# Editing a minibinder against quinone oxidoreductase 2

This site on quinone oxidoreductase 2 mixes nonpolar side chains with exposed loop backbone and charges of both signs. A binder has to cover the greasy parts while compensating the polar groups for any water it displaces. The structures and binding effects described here all come from computation, not measurement.

Target sequence: MKIAITGATGQLGHFVIDALLKETKAENIIALVRNIEKAVELKDKGIELRLFDYDQPETLAPALQEVDKLLLISANEVGRRTPQHAAVIDAAKAANVPYIAYTSLLNADTNPLGLAQEHRETESLIKTSGLKYTFLRNNWYSENYLANAQHVAEQGTLYGSAKDGKISSASRQDYAEAAAKVLTSQGHDNKTYELAGSTSFTLSDLAGYIAKASGKAVQYQNISPEDYTSALKNAGLPDGLIEVIVDADVQTVKGAMYSDSKDLENLLGRKTTLIQDQITDLFK

Starting minibinder, 86 residues: NKEFQEALKKFNEAFKKAVENKGDKEADEKLLKAKQKLFEVFLKGYYRGDDLTDEEIAQFFEANKLYSDHFGIDPKFAEAIYNILR

In silico complex, binder last:
Amino acid sequence: MKIAITGATGQLGHFVIDALLKETKAENIIALVRNIEKAVELKDKGIELRLFDYDQPETLAPALQEVDKLLLISANEVGRRTPQHAAVIDAAKAANVPYIAYTSLLNADTNPLGLAQEHRETESLIKTSGLKYTFLRNNWYSENYLANAQHVAEQGTLYGSAKDGKISSASRQDYAEAAAKVLTSQGHDNKTYELAGSTSFTLSDLAGYIAKASGKAVQYQNISPEDYTSALKNAGLPDGLIEVIVDADVQTVKGAMYSDSKDLENLLGRKTTLIQDQITDLFK
Amino acid sequence: NKEFQEALKKFNEAFKKAVENKGDKEADEKLLKAKQKLFEVFLKGYYRGDDLTDEEIAQFFEANKLYSDHFGIDPKFAEAIYNILR
């Protein structure tokens, strides 16, 4: 059985590969990559590399020959993902791939995040494709909240616009292990999983975890979306990225990052990794 | 990457003007816009995988340090955002 993974060298993709290697032989794994030379470490593990480039559509269908299961990890270029995903889905149909799993977004059908639109569109394309599918509706990664933790510890303040909104994120490793479980087992045809962390936290909680791990005074300071936008703009971030960051906090207030679903821990057979443990490790 | 090199060139030109005309709001605004464009093009290369060379990645972080030093901003903030998207 051959399992092909898009985005195999990316942040989620490398965790998926590692999780698959614990469940199946390397010879059963195909890494779909844009740059063969930058993926040589996967080849050294016995994983087959195939050129797969959204900007070269002629690479797509040939790369999917003899594939039994395809994982489409969502593309990263917000605003351009739906046509890229459509090309992958069309290539999968042309290559007679019988099954596709897609990394979608928590509650994609109702989620008020601006990012949810391309996930809804992709889910619709997959549903109308005739392919058997699984939707892995991932919540945001805990790593998204870790990324500036050292900076925050040095500054003493975590700024945001999420008020007391709850976040039930999980680690990239948690989401990747769930994907590998689905890809290496049966009973997942035409299923949708709402994948959220076993626990939740607020940005005030997060500031407290950073303070404890760093030994420094840290507090959460809620600011208006307008002030948050201005601060990010002054740091020189592009307007499109600022919109995504600020929208994430604004929609957190409305519950966009929270779910009490047990789907993730049930697929894993364990509780998800606590963000406070990841923060503790970051400051070691 | 041709688009990145053009954005970097425009950033360097705006940075030179802002340093030569310290306190000039118009020069600082042009530098801000050049940084936003450079960051946007940098992220575009990131989204498309490895469209940027290691040298180009290093050039972005150098530009970010120059920008941050000019405005008294911690350069690690932009680096943290890059690591989120990676």

Each mutant is made from the baseline, the best design so far, and compared with it.

## 1. Q to I at position 36

With this edit in helix 2, the baseline is predicted to remain the better binder. Binder Q36 hydrogen-bonds to target D239 and the backbone of target L237. Isoleucine still rests against target G236 and P238, but its hydrocarbon side chain makes neither bond, which probably explains the loss.

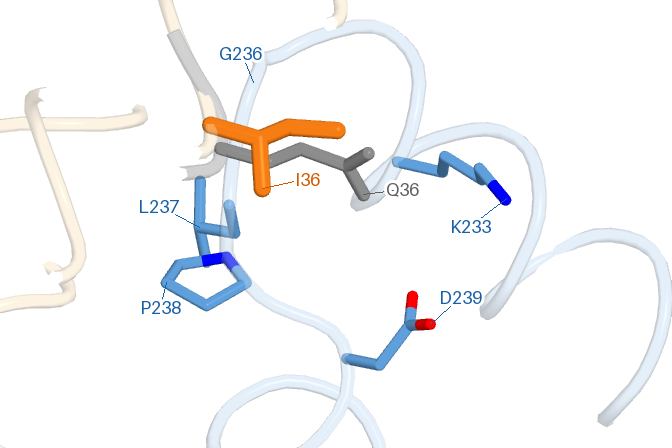
Q to I at position 36, with the old side chain gray, the new one orange and target residues, including L237, P238 and D239, blue. These views use one predicted model apiece and draw its polar contacts as dashes; the text goes by what most predictions agree on, which may be fewer bonds.

## 2. Y to F at position 67

This mutant's predicted grip is about the same as before. In helix 3, removing the hydroxyl costs a hydrogen bond to the backbone of target N234, while the ring stays against target A235 and G236. That bond seems to add little, perhaps because water is an equally good partner. Y67 stays.

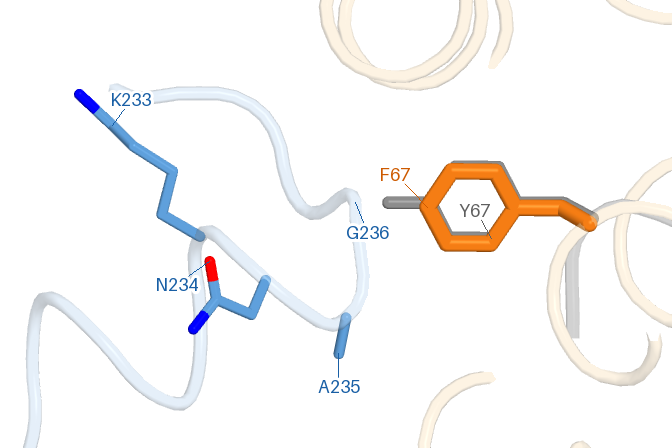
Y to F at position 67, beside target N234, A235 and G236.

## 3. D to E at position 50

With this loop edit, the binder is expected to rank alongside the baseline. Binder D50 lies against target K38, whereas the longer glutamate keeps the charge but only grazes it. The exact fit appears unimportant, and D50 is retained.

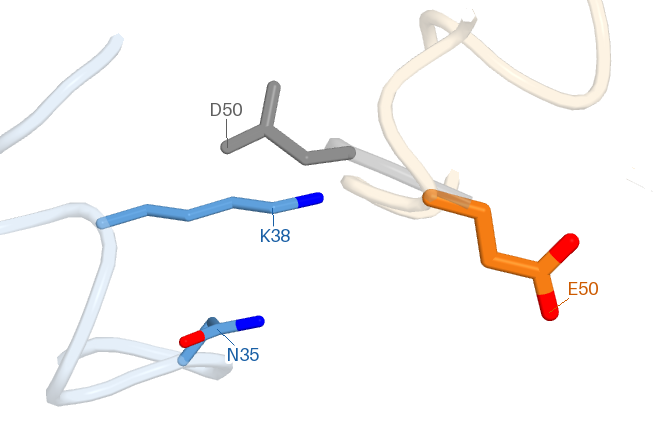
D to E at position 50, near target N35 and K38.

## 4. L to D at position 32

The computed outcome is a far looser binder, so the edit is dropped. Binder L32, in helix 2, leans on target K233, plausibly on the hydrocarbon stretch of the lysine. A short, charged aspartate would suit that role poorly, but the mutant cannot be placed reliably, leaving its contacts unknown.

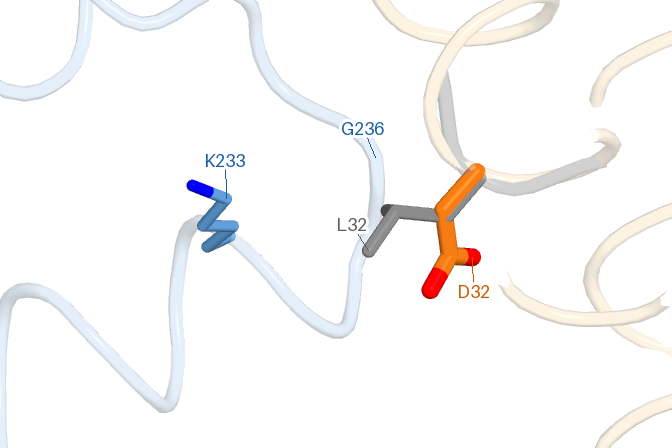
L to D at position 32, overlaid on the earlier design's pose with target K233 and G236.

## 5. Y to H at position 47

If this edit goes ahead, the baseline is expected to be matched. Binder Y47, in helix 2, touches target N76 and E77. Histidine loses E77 but keeps N76 and adds a backbone hydrogen bond to it. The changes may offset each other, and the baseline keeps tyrosine.

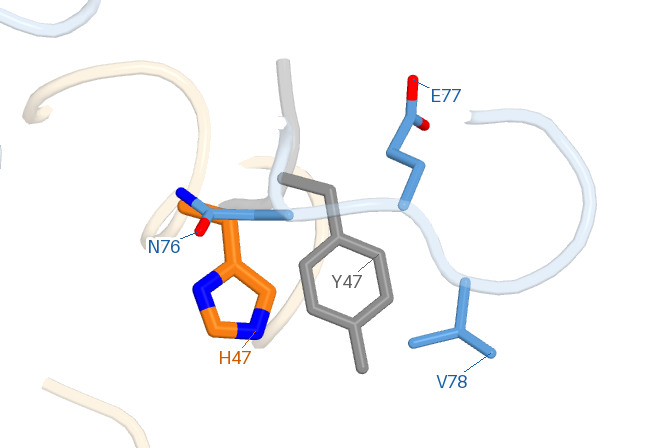
Y to H at position 47, beside target N76, E77 and V78.

## 6. A to G at position 80 and R to Q at position 86

This mutant's modelled grip is far tighter, and it becomes the baseline. In helix 4, binder A80 presses on target N148, while glycine only skims target A147 and N148. At the binder's tail, R86 makes a backbone hydrogen bond to target Q11. Glutamine instead lies against Q11, and the backbones of binder Q86 and N83 both bond to target R172.

Removing a methyl group may let the helix settle, and removing a positive charge may ease the approach to target R172. Neither edit is tested alone, so neither can claim the gain.

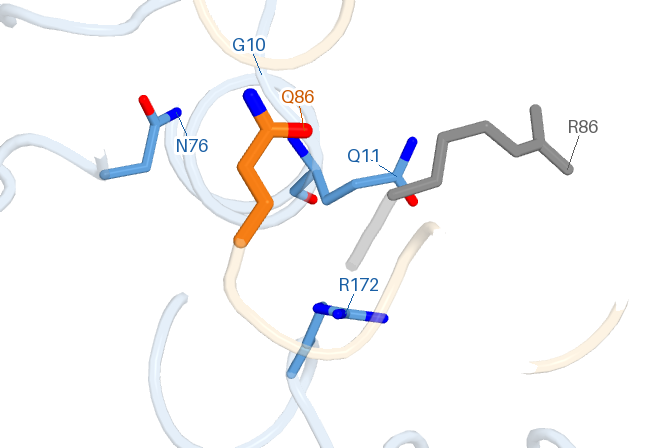
R to Q at position 86, with the old binder overlaid on the new pose near target Q11 and R172.

## 7. R to G at position 48 and Y to Q at position 67

With these edits, the binder is predicted to rank far below the baseline, and neither is kept. Binder R48, in helix 2, forms salt bridges with target D55 and E77, despite the like charge of target R34 nearby. Glycine forfeits both bridges. Binder Q67 preserves the hydrogen bond to the backbone of target N234 but loses the ring's contact with target A235 and G236. Either loss could matter, as could glycine's tendency to loosen a helix.

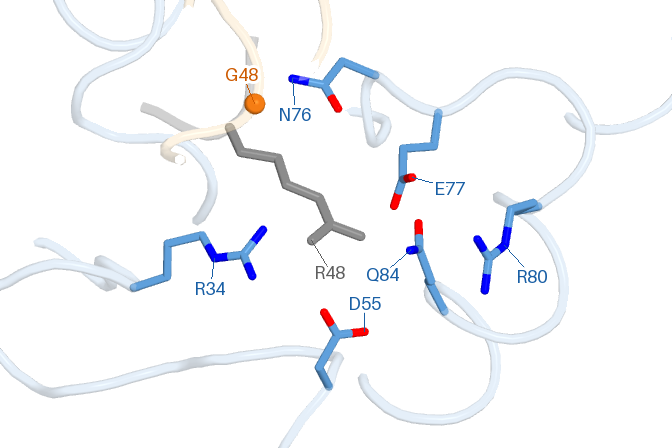
R to G at position 48, among target R34, D55, E77 and R80.

## 8. D to P at position 50 and F to K at position 77

Here the prediction is much looser binding, so the baseline stands. Binder P50 stays against target K38 and adds a backbone hydrogen bond to it. In helix 4, binder F77 touches target H151, L232 and A235, whereas lysine reaches only A235. Trading a ring for a charge on this largely nonpolar patch is a plausible cause, though proline may also strain the loop.

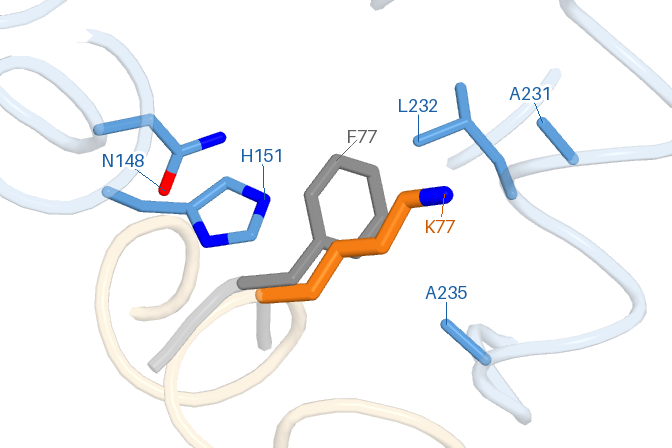
F to K at position 77, facing target H151, L232 and A235.

## 9. L to E at position 32

If this edit is made, the baseline is expected to remain much the better binder. Glutamate hardly reaches target K233 and N234, giving up leucine's close fit against K233 without forming a salt bridge. Elsewhere, binder K76 loses its salt bridge to target E154. Both acids fare badly here, suggesting that nonpolar contact matters more than opposing the lysine's charge.

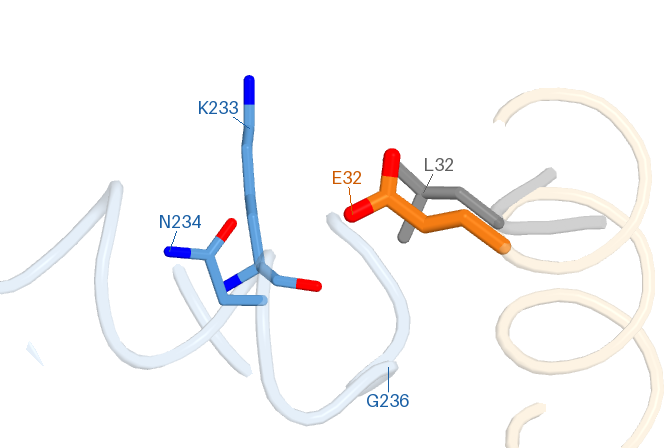
L to E at position 32, near target K233 and N234.

## 10. G to D at position 80

This mutant's computed grip is looser, so glycine stays. Aspartate makes fuller contact with target A147 and N148, yet binder Q86 loses its backbone bond to target R172, and binder K76 its salt bridge to target E154. Bulk or charge here may shift the helix, so added contact need not help.

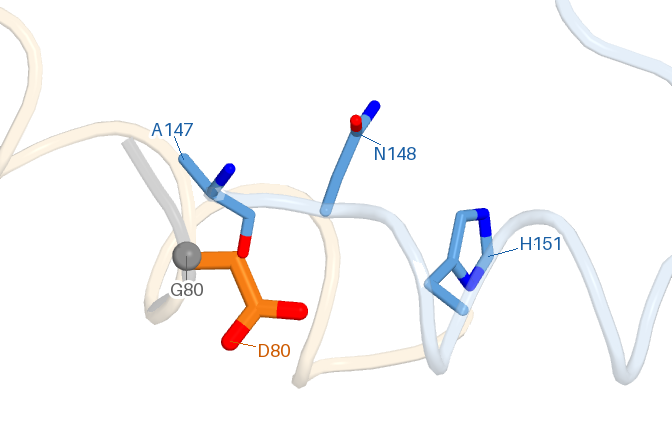
G to D at position 80, beside target A147, N148 and H151.

## 11. F to Q at position 39 and I to S at position 84

With this pair, the binder is predicted to rank far below the baseline, and both edits are discarded. Binder F39, in helix 2, covers target L237 and P238, while glutamine retains only P238. In the tail, binder I84 nestles against target N144 and I245 and makes a backbone hydrogen bond to N144. Serine keeps only glancing contacts, and binder N83 loses its bond to target R172. Both edits remove nonpolar surface, a likely cost that cannot be divided between them.

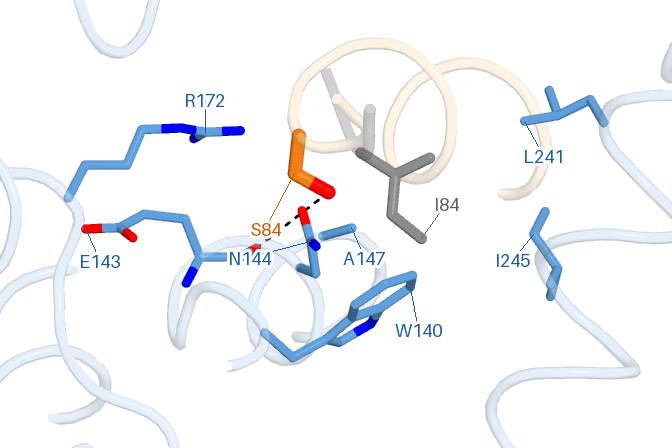
I to S at position 84, among target N144, A147, R172 and I245.

## 12. I to F at position 81

The predicted result is a tighter binder, which becomes the baseline. Binder I81, in helix 4, touches only target L237. Phenylalanine keeps that contact and extends to target N148, L232 and I245, apparently filling a mostly hydrophobic hollow. Elsewhere, binder D50 gains a salt bridge to target R34, while binder Q86 loses its backbone bond to target R172.

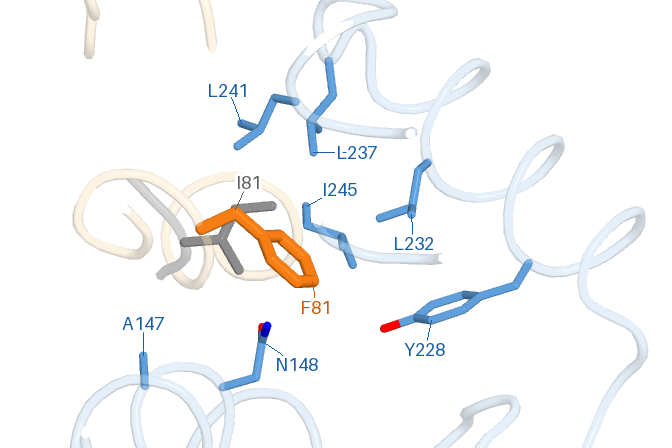
I to F at position 81, among target N148, L232, L237 and I245.

## 13. N to H at position 83

This edit in helix 4 is expected to match the baseline. Both residues touch target Q11 and hydrogen-bond through their backbone to target R172. A backbone bond can survive a change of side chain, which may explain the tie. N83 stays.

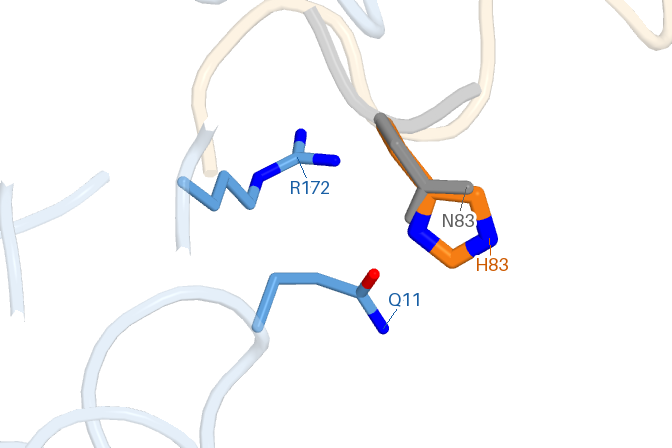
N to H at position 83, beside target Q11 and R172.

## 14. K to Y at position 35 and F to Y at position 81

This mutant's modelled grip is looser, and neither edit is kept. In helix 2, binder Y35 still touches target G236 but lacks lysine's hydrogen bond to the backbone of target A235. Binder Y81 preserves the ring's contacts and adds a hydrogen bond to target N148. Meanwhile, binder R48 and D50 lose salt bridges to target D55 and R34, respectively. The lost bonds or the cost of burying a hydroxyl could be responsible, but the edits cannot be judged separately.

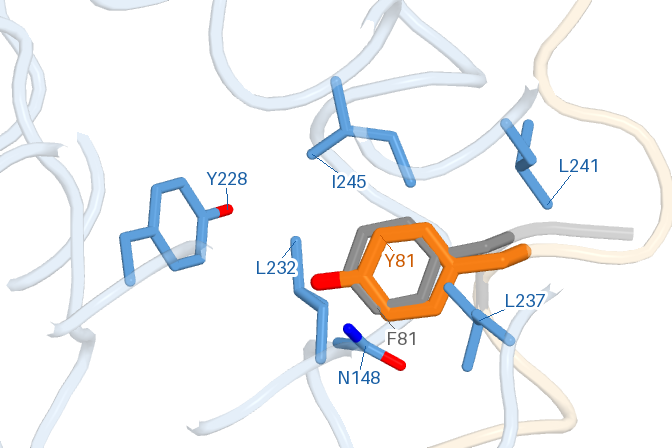
F to Y at position 81, among target N148, L232, L237 and I245.

## The resulting design

The best design is mutant 12, predicted to bind far better than the start. It carries A to G at position 80, I to F at position 81 and R to Q at position 86.

Final sequence: NKEFQEALKKFNEAFKKAVENKGDKEADEKLLKAKQKLFEVFLKGYYRGDDLTDEEIAQFFEANKLYSDHFGIDPKFAEGFYNILQ

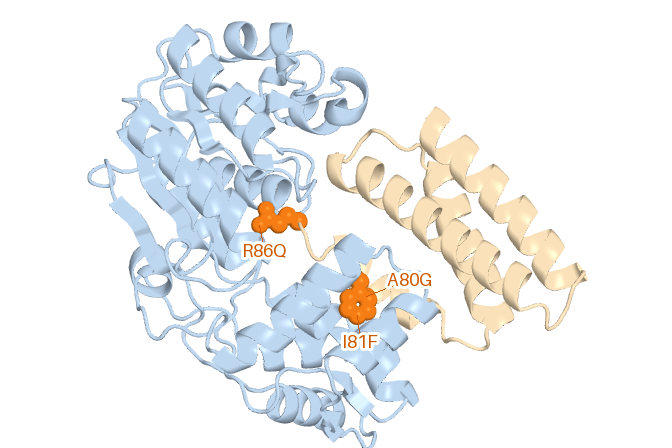
The final complex, with the target pale blue, the binder pale orange and side chains that differ from the start as orange spheres.

## What this target wants

The predictions favor nonpolar cover around the target's L232 to P238 stretch, with leucine at binder position 32 and phenylalanine at 81. Paired edits suggest, less directly, keeping binder F39, F77 and I84 hydrophobic. At position 67, either tyrosine or phenylalanine serves.

Among polar contacts, they favor binder Q36 with its hydrogen bonds, and possibly K35 and the salt-bridging R48. Binder G80 and Q86 are favored as a pair, while positions 47, 50 and 83 tolerate the single edits tried.

They argue against acids at binder positions 32 and 80, against removing the hydrogen bonds at 36, and against replacing large hydrophobic side chains at the interface with polar ones.